Designing a minibinder against archaeal ribosomal protein L30e

The target is L30e, a protein of the large (50S) ribosomal subunit in archaea.

Target sequence: MAKTKRGSTELADVNRELQKVVNGGELLIGAKETVKALKRKEAKLVIYASNCPEELRDNFKDADRGEAEEVIYYKYPANSLELGLACGKPYSIASLCITDAGESELLRLRTYNVSHEVQIEGINVNR

The starting binder, 94 residues long: SSEELREAARRLFEIFQRAERFAEELLAGDDDDDEELEEEIEYLINSFEDYKQDLQEMIDELEEEEGDEEARILIYELRENMRKAEILRSELRR

Backbone model:
Amino acid sequence: MAKTKRGSTELADVNRELQKVVNGGELLIGAKETVKALKRKEAKLVIYASNCPEELRDNFKDADRGEAEEVIYYKYPANSLELGLACGKPYSIASLCITDAGESELLRLRTYNVSHEVQIEGINVNR
Amino acid sequence: SSEELREAARRLFEIFQRAERFAEELLAGDDDDDEELEEEIEYLINSFEDYKQDLQEMIDELEEEEGDEEARILIYELRENMRKAEILRSELRR
Repeated sequence: MAKTKRGSTELADVNRELQKVVNGGELLIGAKETVKALKRKEAKLVIYASNCPEELRDNFKDADRGEAEEVIYYKYPANSLELGLACGKPYSIASLCITDAGESELLRLRTYNVSHEVQIEGINVNR
Repeated sequence: SSEELREAARRLFEIFQRAERFAEELLAGDDDDDEELEEEIEYLINSFEDYKQDLQEMIDELEEEEGDEEARILIYELRENMRKAEILRSELRR
């Protein structure tokens, strides 16, 4: 079983999978589009930059209602400038959501359980 | 370290150059009525603000360390880029 250092390769893995969504899935950029997708229950993953304002994250929580579908929330381990670059945009992105991952494994890339090293690809799911 | 800050600055300059080119194309164009474009303008305005914040953090870090000539040159470049970003942000808001 190969060991990977936590945090040092996380950004590269996320960017790789995000690029697959850009090329073959459906990705909505911006907080307004994210809220719309959450209200329509189309969002599967919300990614927000490390400098995303708390107010925007509160709006996502309010829009999600959280009852029928579980939406994955992921804090991007870099700021909005880096997230924009990862999406191929010439501007910063504070948040985005994914409605169709296509060929990407992004919906399975989460912080793994840290209780033991034997669970490297674990996925934490909110109740 | 000075090496890490120079690498970070170079990366920010590359990001800035992309945003600057896009902003200049928008300012040169005649597409004021496109709602999608207005959202992109807002994103650009926010980008230049984020860019200025990152540059200021680098300047603050350089000033906390005893600077040498290379650090002073880098601070000057960072400040010039902050001025460019503010000019573009101001022009986009009109």

The site on the target combines a helical stretch, bearing Ser80, Leu81, Glu82 and Leu85, with loop residues that include Asn79, Pro90, Tyr91 and Ser92. All structures and effects here come from comparing computed models, not from measurement. Each variant makes changes to the binder and is judged against the reference, the best design up to that point.

1. Does changing Leu12 to Arg, in the binder's first helix, improve the fit to the target? Yes, predicted binding improves. Leucine only grazes target Leu81, whereas the long, positive arginine forms a salt bridge with target Glu82. That pairing probably outweighs the loss of a hydrogen bond from binder Ser47 and some packing by binder Asp50. This variant becomes the reference.

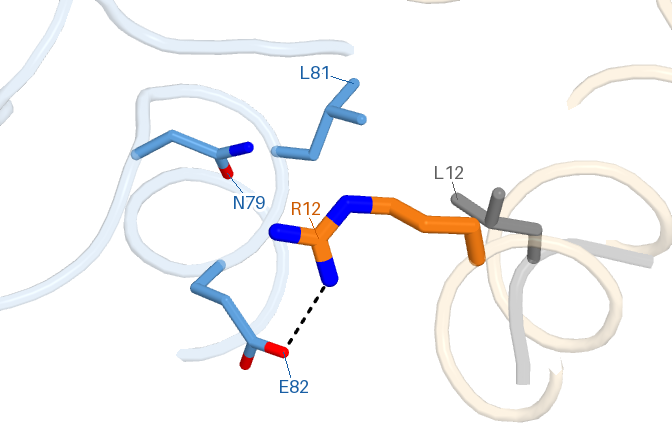
Leu12 to Arg near target Leu81 and Glu82, with the old side chain gray, the new one orange and target residues blue. Throughout, dashed lines are the polar contacts of just the one model drawn; only those that persist from model to model count as bonds in the text.

2. Is Ala19 to Glu with Asp54 to Glu a gain, a loss or neutral? A large predicted loss, and the model can no longer place the binder reliably. In the reference, Ala19 just reaches target Pro90, while Asp54, in the second helix, hydrogen-bonds to target Asn79 and rests against Leu81. A charge beside the nonpolar proline may be costly, but either change could be responsible.

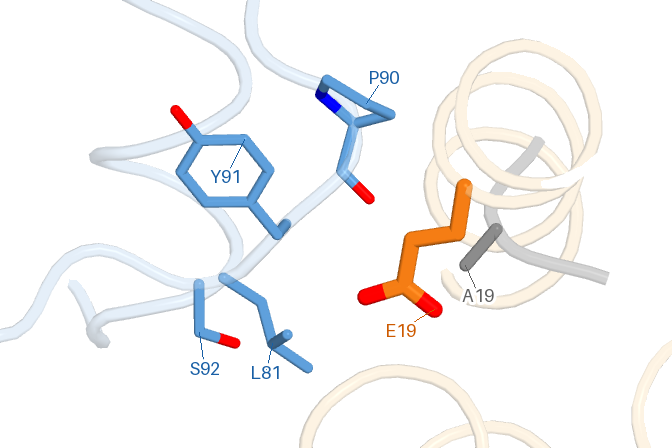
Ala19 to Glu, with target Leu81, Pro90, Tyr91 and Ser92.

3. Do Phe22 to Leu and Asp50 to Arg enhance affinity, reduce it or leave it alone? They sharply reduce predicted affinity, leaving no dependable arrangement to inspect. Phe22 normally lies against target Pro90, and Asp50 hydrogen-bonds to target Ser80 and Ser92. A short carboxylate accepts bonds from hydroxyls well, and a bulky arginine is probably a poor substitute.

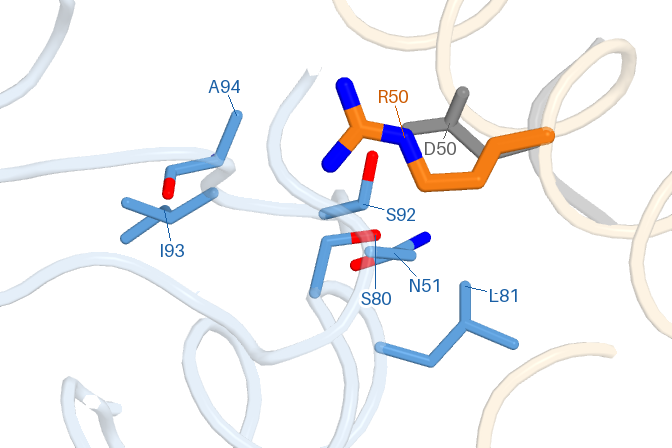
Asp50 to Arg, overlaid on the earlier design's pose, near target Ser80 and Ser92.

4. Does combining Arg18 to Glu, Ala19 to Leu and Tyr51 to Glu make a better interface? No, predicted binding is far worse, and the binder's position becomes uncertain. Arg18 and Tyr51 pack against target Leu85 and Leu81, respectively, in the reference. Acids may cover these leucines poorly, though extra bulk at position 19 could also contribute.

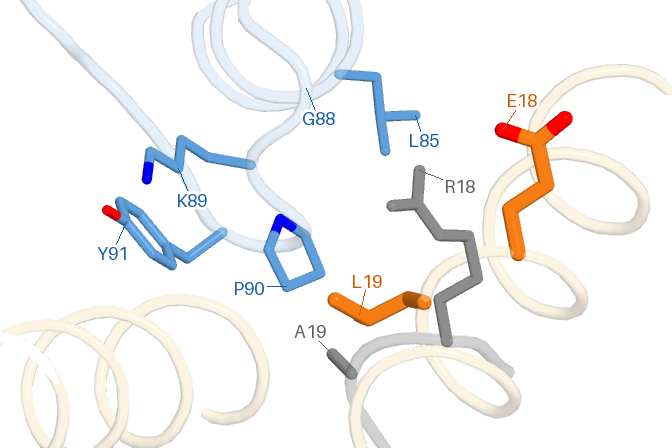
Arg18 to Glu and Ala19 to Leu, with target Leu85, Pro90 and Tyr91.

5. Should we call Leu44 to Phe, Ser47 to Asn and Asp54 to Met a gain, a loss or neutral? A large predicted loss, with no trustworthy model of the complex. Leu44 only brushes target Pro90, but Ser47 hydrogen-bonds to the backbone of target Ser92, and Asp54 to Asn79. Methionine cannot match the aspartate's bond, and larger residues at 44 and 47 may crowd the target's loop.

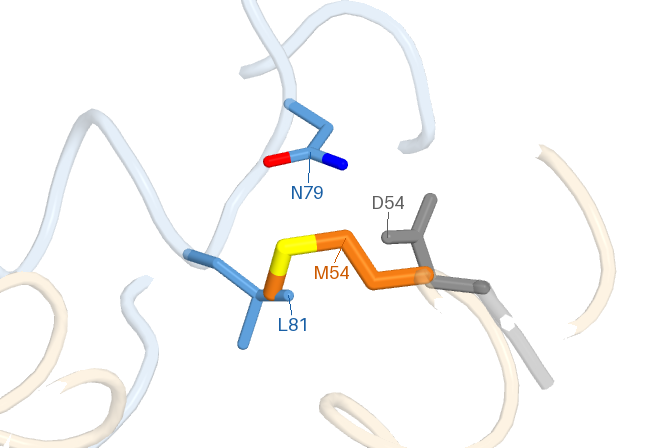
Asp54 to Met, overlaid on the earlier design's pose, with target Asn79 and Leu81.

6. How does affinity respond to Arg18 to Gly with Phe22 to Ala? It is predicted to fall. Glycine gives up the packing on target Leu85 and only skims Pro90. Alanine still meets that proline, but offers less surface than a ring, and binder Tyr51 loses its packing on target Leu81. Thinner nonpolar contact is a likely explanation.

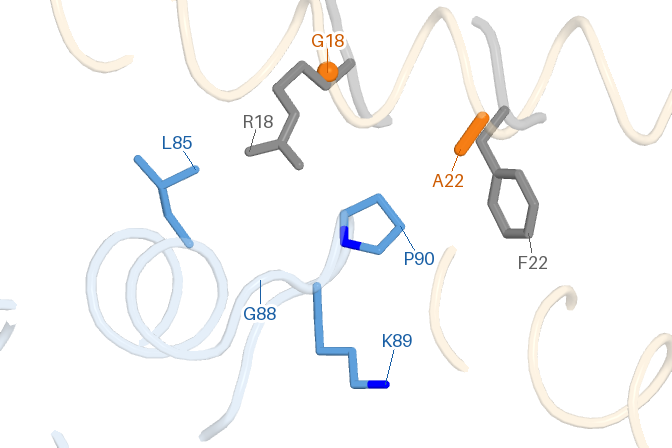
Arg18 to Gly and Phe22 to Ala, with target Leu85 and Pro90.

7. Do Asp50 to Pro and Asp54 to Glu improve complementarity? No, modelled binding worsens. Proline, an awkward residue within a helix, meets target Leu81 but forfeits the hydrogen bonds to Ser80 and Ser92. Glu54 still bonds to target Asn79, yet brings its negative charge near Glu82. Binder Arg11, Ile15 and Arg18 each lose packing as well.

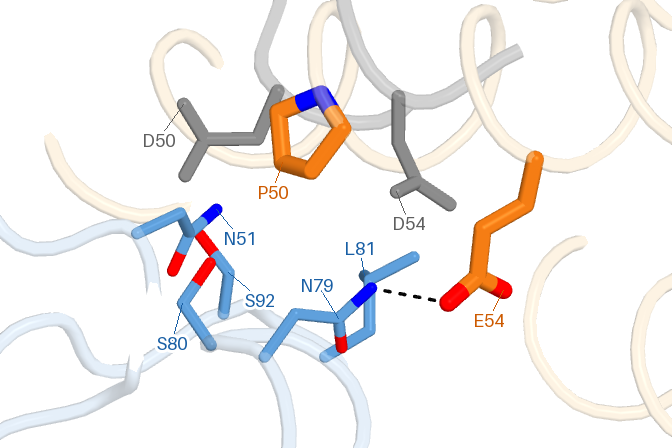
Asp50 to Pro and Asp54 to Glu, with target Asn79, Ser80, Leu81 and Ser92.

8. Is Phe22 to Glu with Tyr51 to Phe a gain, a loss or neutral? A predicted loss. Glutamate still lies against target Pro90, but a charged group is probably a poorer partner for it than an aromatic ring. Phe51, lacking the hydroxyl, keeps only slight contact with target Leu81.

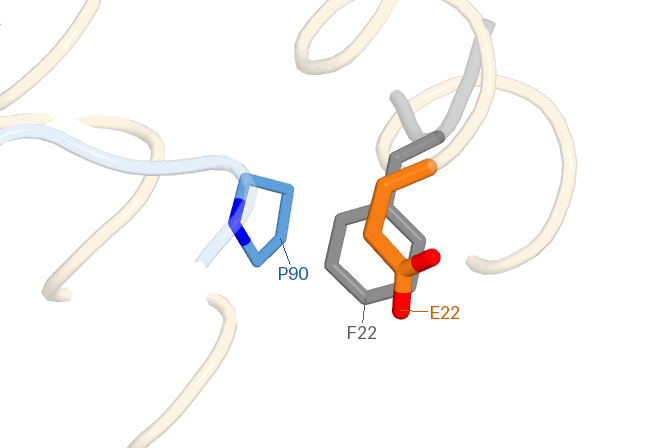
Phe22 to Glu beside target Pro90.

9. Do Arg11 to Lys, Arg18 to Gln and Ala19 to Leu raise affinity, lower it or neither? They lower predicted affinity. Lysine preserves the salt bridge to target Glu82, but Gln18 hardly reaches Leu85, and Leu19 makes only glancing contacts with Leu81, Pro90 and Tyr91. Weaker packing may be the cause, since binder Asp54 also loosens from target Leu81.

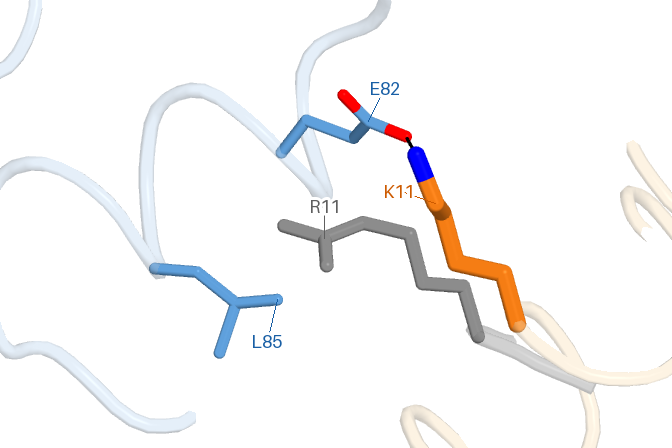
Arg11 to Lys, with target Glu82 and Leu85.

10. Does Arg11 to Leu with Tyr43 to Arg suit the target better? Yes, binding is predicted to improve. Leu11 keeps the packing on target Glu82 without the salt bridge, which may be dispensable while binder Arg12 supplies one. Arg43, in the second helix, packs on target Tyr91 as the tyrosine did and adds a hydrogen bond to it. The credit cannot be divided, and both changes enter the reference.

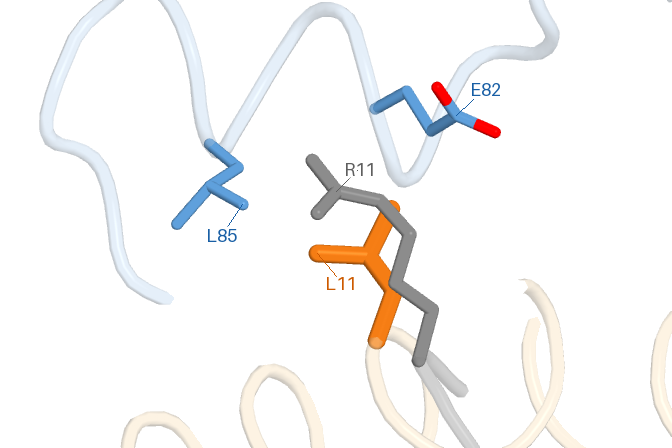
Arg11 to Leu, with target Glu82 and Leu85.

11. Where do Ala19 to Ser, Phe22 to His and Arg43 to Ser fall: gain, loss or neutral? About neutral in the prediction, so the reference stands. Ser19 adds a hydrogen bond to the backbone of target Pro90, and His22 keeps a ring against that residue. Ser43 still packs on target Tyr91 but loses the hydrogen bond. One bond may compensate for the other.

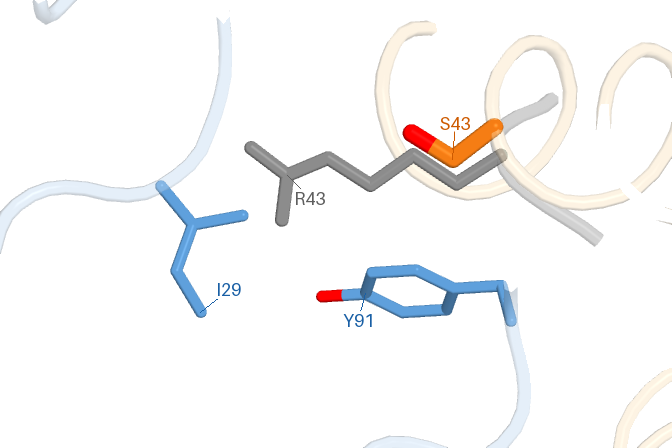
Arg43 to Ser, with target Ile29 and Tyr91.

12. What happens to affinity with Glu4 to Asp, Glu40 to Asn and Ser47 to Thr? It is predicted to rise, and all three changes join the reference. Position 4 loses a faint contact with target Thr4, and position 40 stays at the fringe of Tyr91. Thr47 keeps serine's packing and its bond to the backbone of target Ser92, and adds a hydrogen bond to that residue's side chain. Threonine's methyl group may steady its hydroxyl, making this the likeliest contributor, although it is not tested alone.

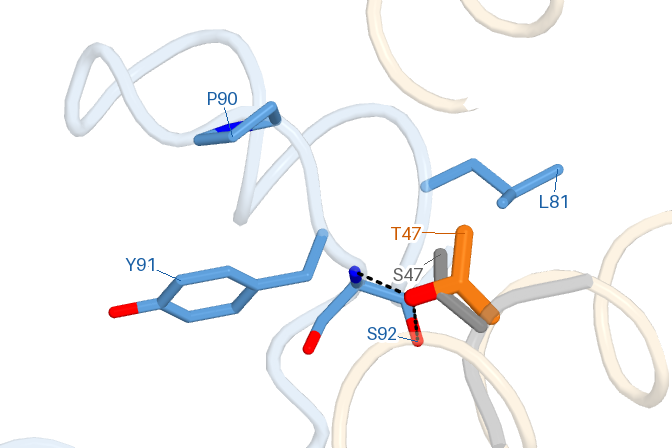
Ser47 to Thr, with target Pro90, Tyr91 and Ser92.

13. Do Tyr51 to Phe and Asp54 to Glu improve the fit? No, computed binding worsens. Glu54 retains the hydrogen bond to target Asn79, but neither new residue sits snugly against Leu81 as its predecessor does. Even conservative changes seem able to uncover this leucine.

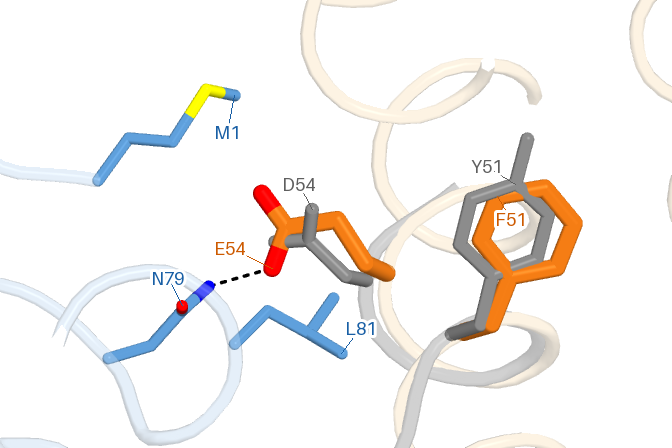
Tyr51 to Phe and Asp54 to Glu, with target Asn79 and Leu81.

14. Does Asp50 to Pro with Tyr51 to Phe count as a gain, a loss or neutral? A predicted loss. Both positions still pack on target Leu81, but the bonds from position 50 to Ser80 and Ser92 vanish. A new backbone hydrogen bond between binder Asn46 and target Ser92 apparently cannot make up for this and for lost packing at binder Arg12 and Asp54.

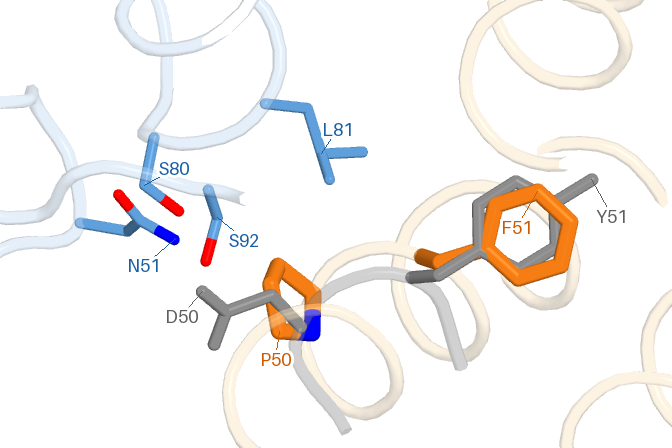
Asp50 to Pro and Tyr51 to Phe, with target Ser80, Leu81 and Ser92.

15. Are Ala8 to Arg, Leu11 to Trp and Arg43 to Leu together favorable, unfavorable or neutral for affinity? Unfavorable, the model predicts. Arg8 finds no lasting partner where alanine brushes target Lys3, and Leu43 packs on target Tyr91 without a hydrogen bond. Trp11 reaches target Leu81 as well as Glu82, but binder Arg12 stops packing on Glu82, perhaps crowded by the large ring.

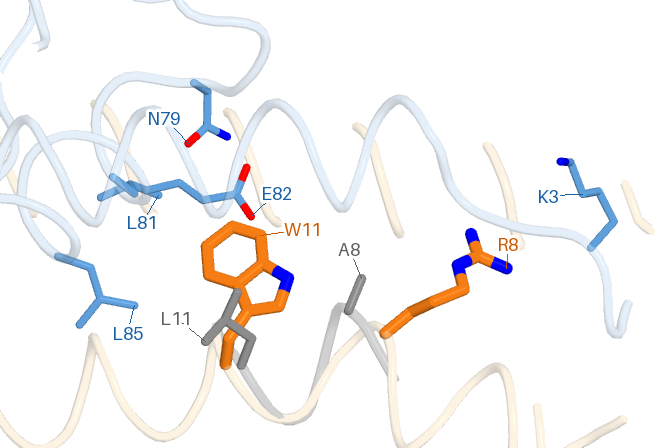
Ala8 to Arg and Leu11 to Trp, with target Lys3, Leu81 and Glu82.

16. Does Arg12 to Leu improve the interface? No, predicted binding worsens. The salt bridge and packing with target Glu82 give way to a faint touch on Leu81, although binder Leu11 gains contact with target Leu85. This single change reverses the first variant and supports the value of that charge pair.

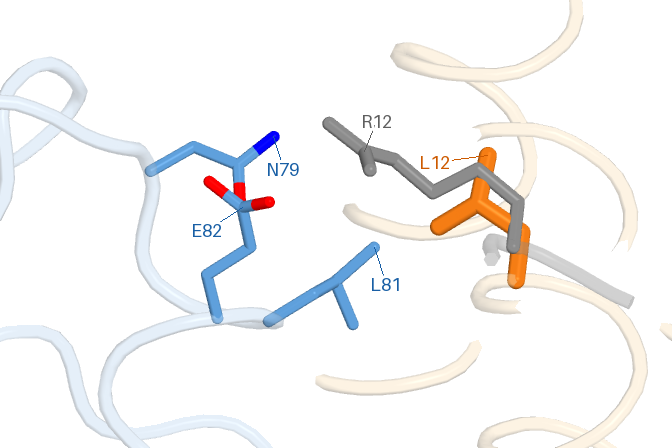
Arg12 to Leu, with target Asn79, Leu81 and Glu82.

The best design is variant 12, which carries Glu4 to Asp, Arg11 to Leu, Leu12 to Arg, Glu40 to Asn, Tyr43 to Arg and Ser47 to Thr. Its interface is modelled with confidence, and its predicted binding is far better than the starting binder's.

Final sequence: SSEDLREAARLRFEIFQRAERFAEELLAGDDDDDEELEENIERLINTFEDYKQDLQEMIDELEEEEGDEEARILIYELRENMRKAEILRSELRR

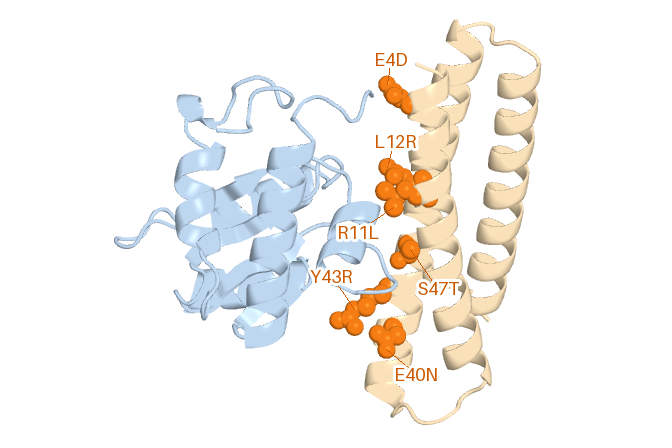
The final complex, with the target pale blue, the binder pale orange and side chains that differ from the start as orange spheres.

So what does this target want? On the binder's first helix, the predictions most clearly favor arginine at 12, paired with target Glu82, while leucine serves at 11. Ile15 and the long side chain of Arg18 cover the target's leucines, and a ring at 22 suits Pro90. On the second helix, they favor Arg43 against target Tyr91, a small hydroxyl-bearing residue at 47 for Ser92, and short aspartates at 50 and 54 to bond with Ser80, Ser92 and Asn79. Binder Tyr51 completes the cover over target Leu81.

The predictions disfavor shortening 18, acids at 19, 22 or 51, large side chains at 19, proline or arginine at 50, and longer residues at 54. These cautions come from combined changes, so each is less certain than the preference for Arg12.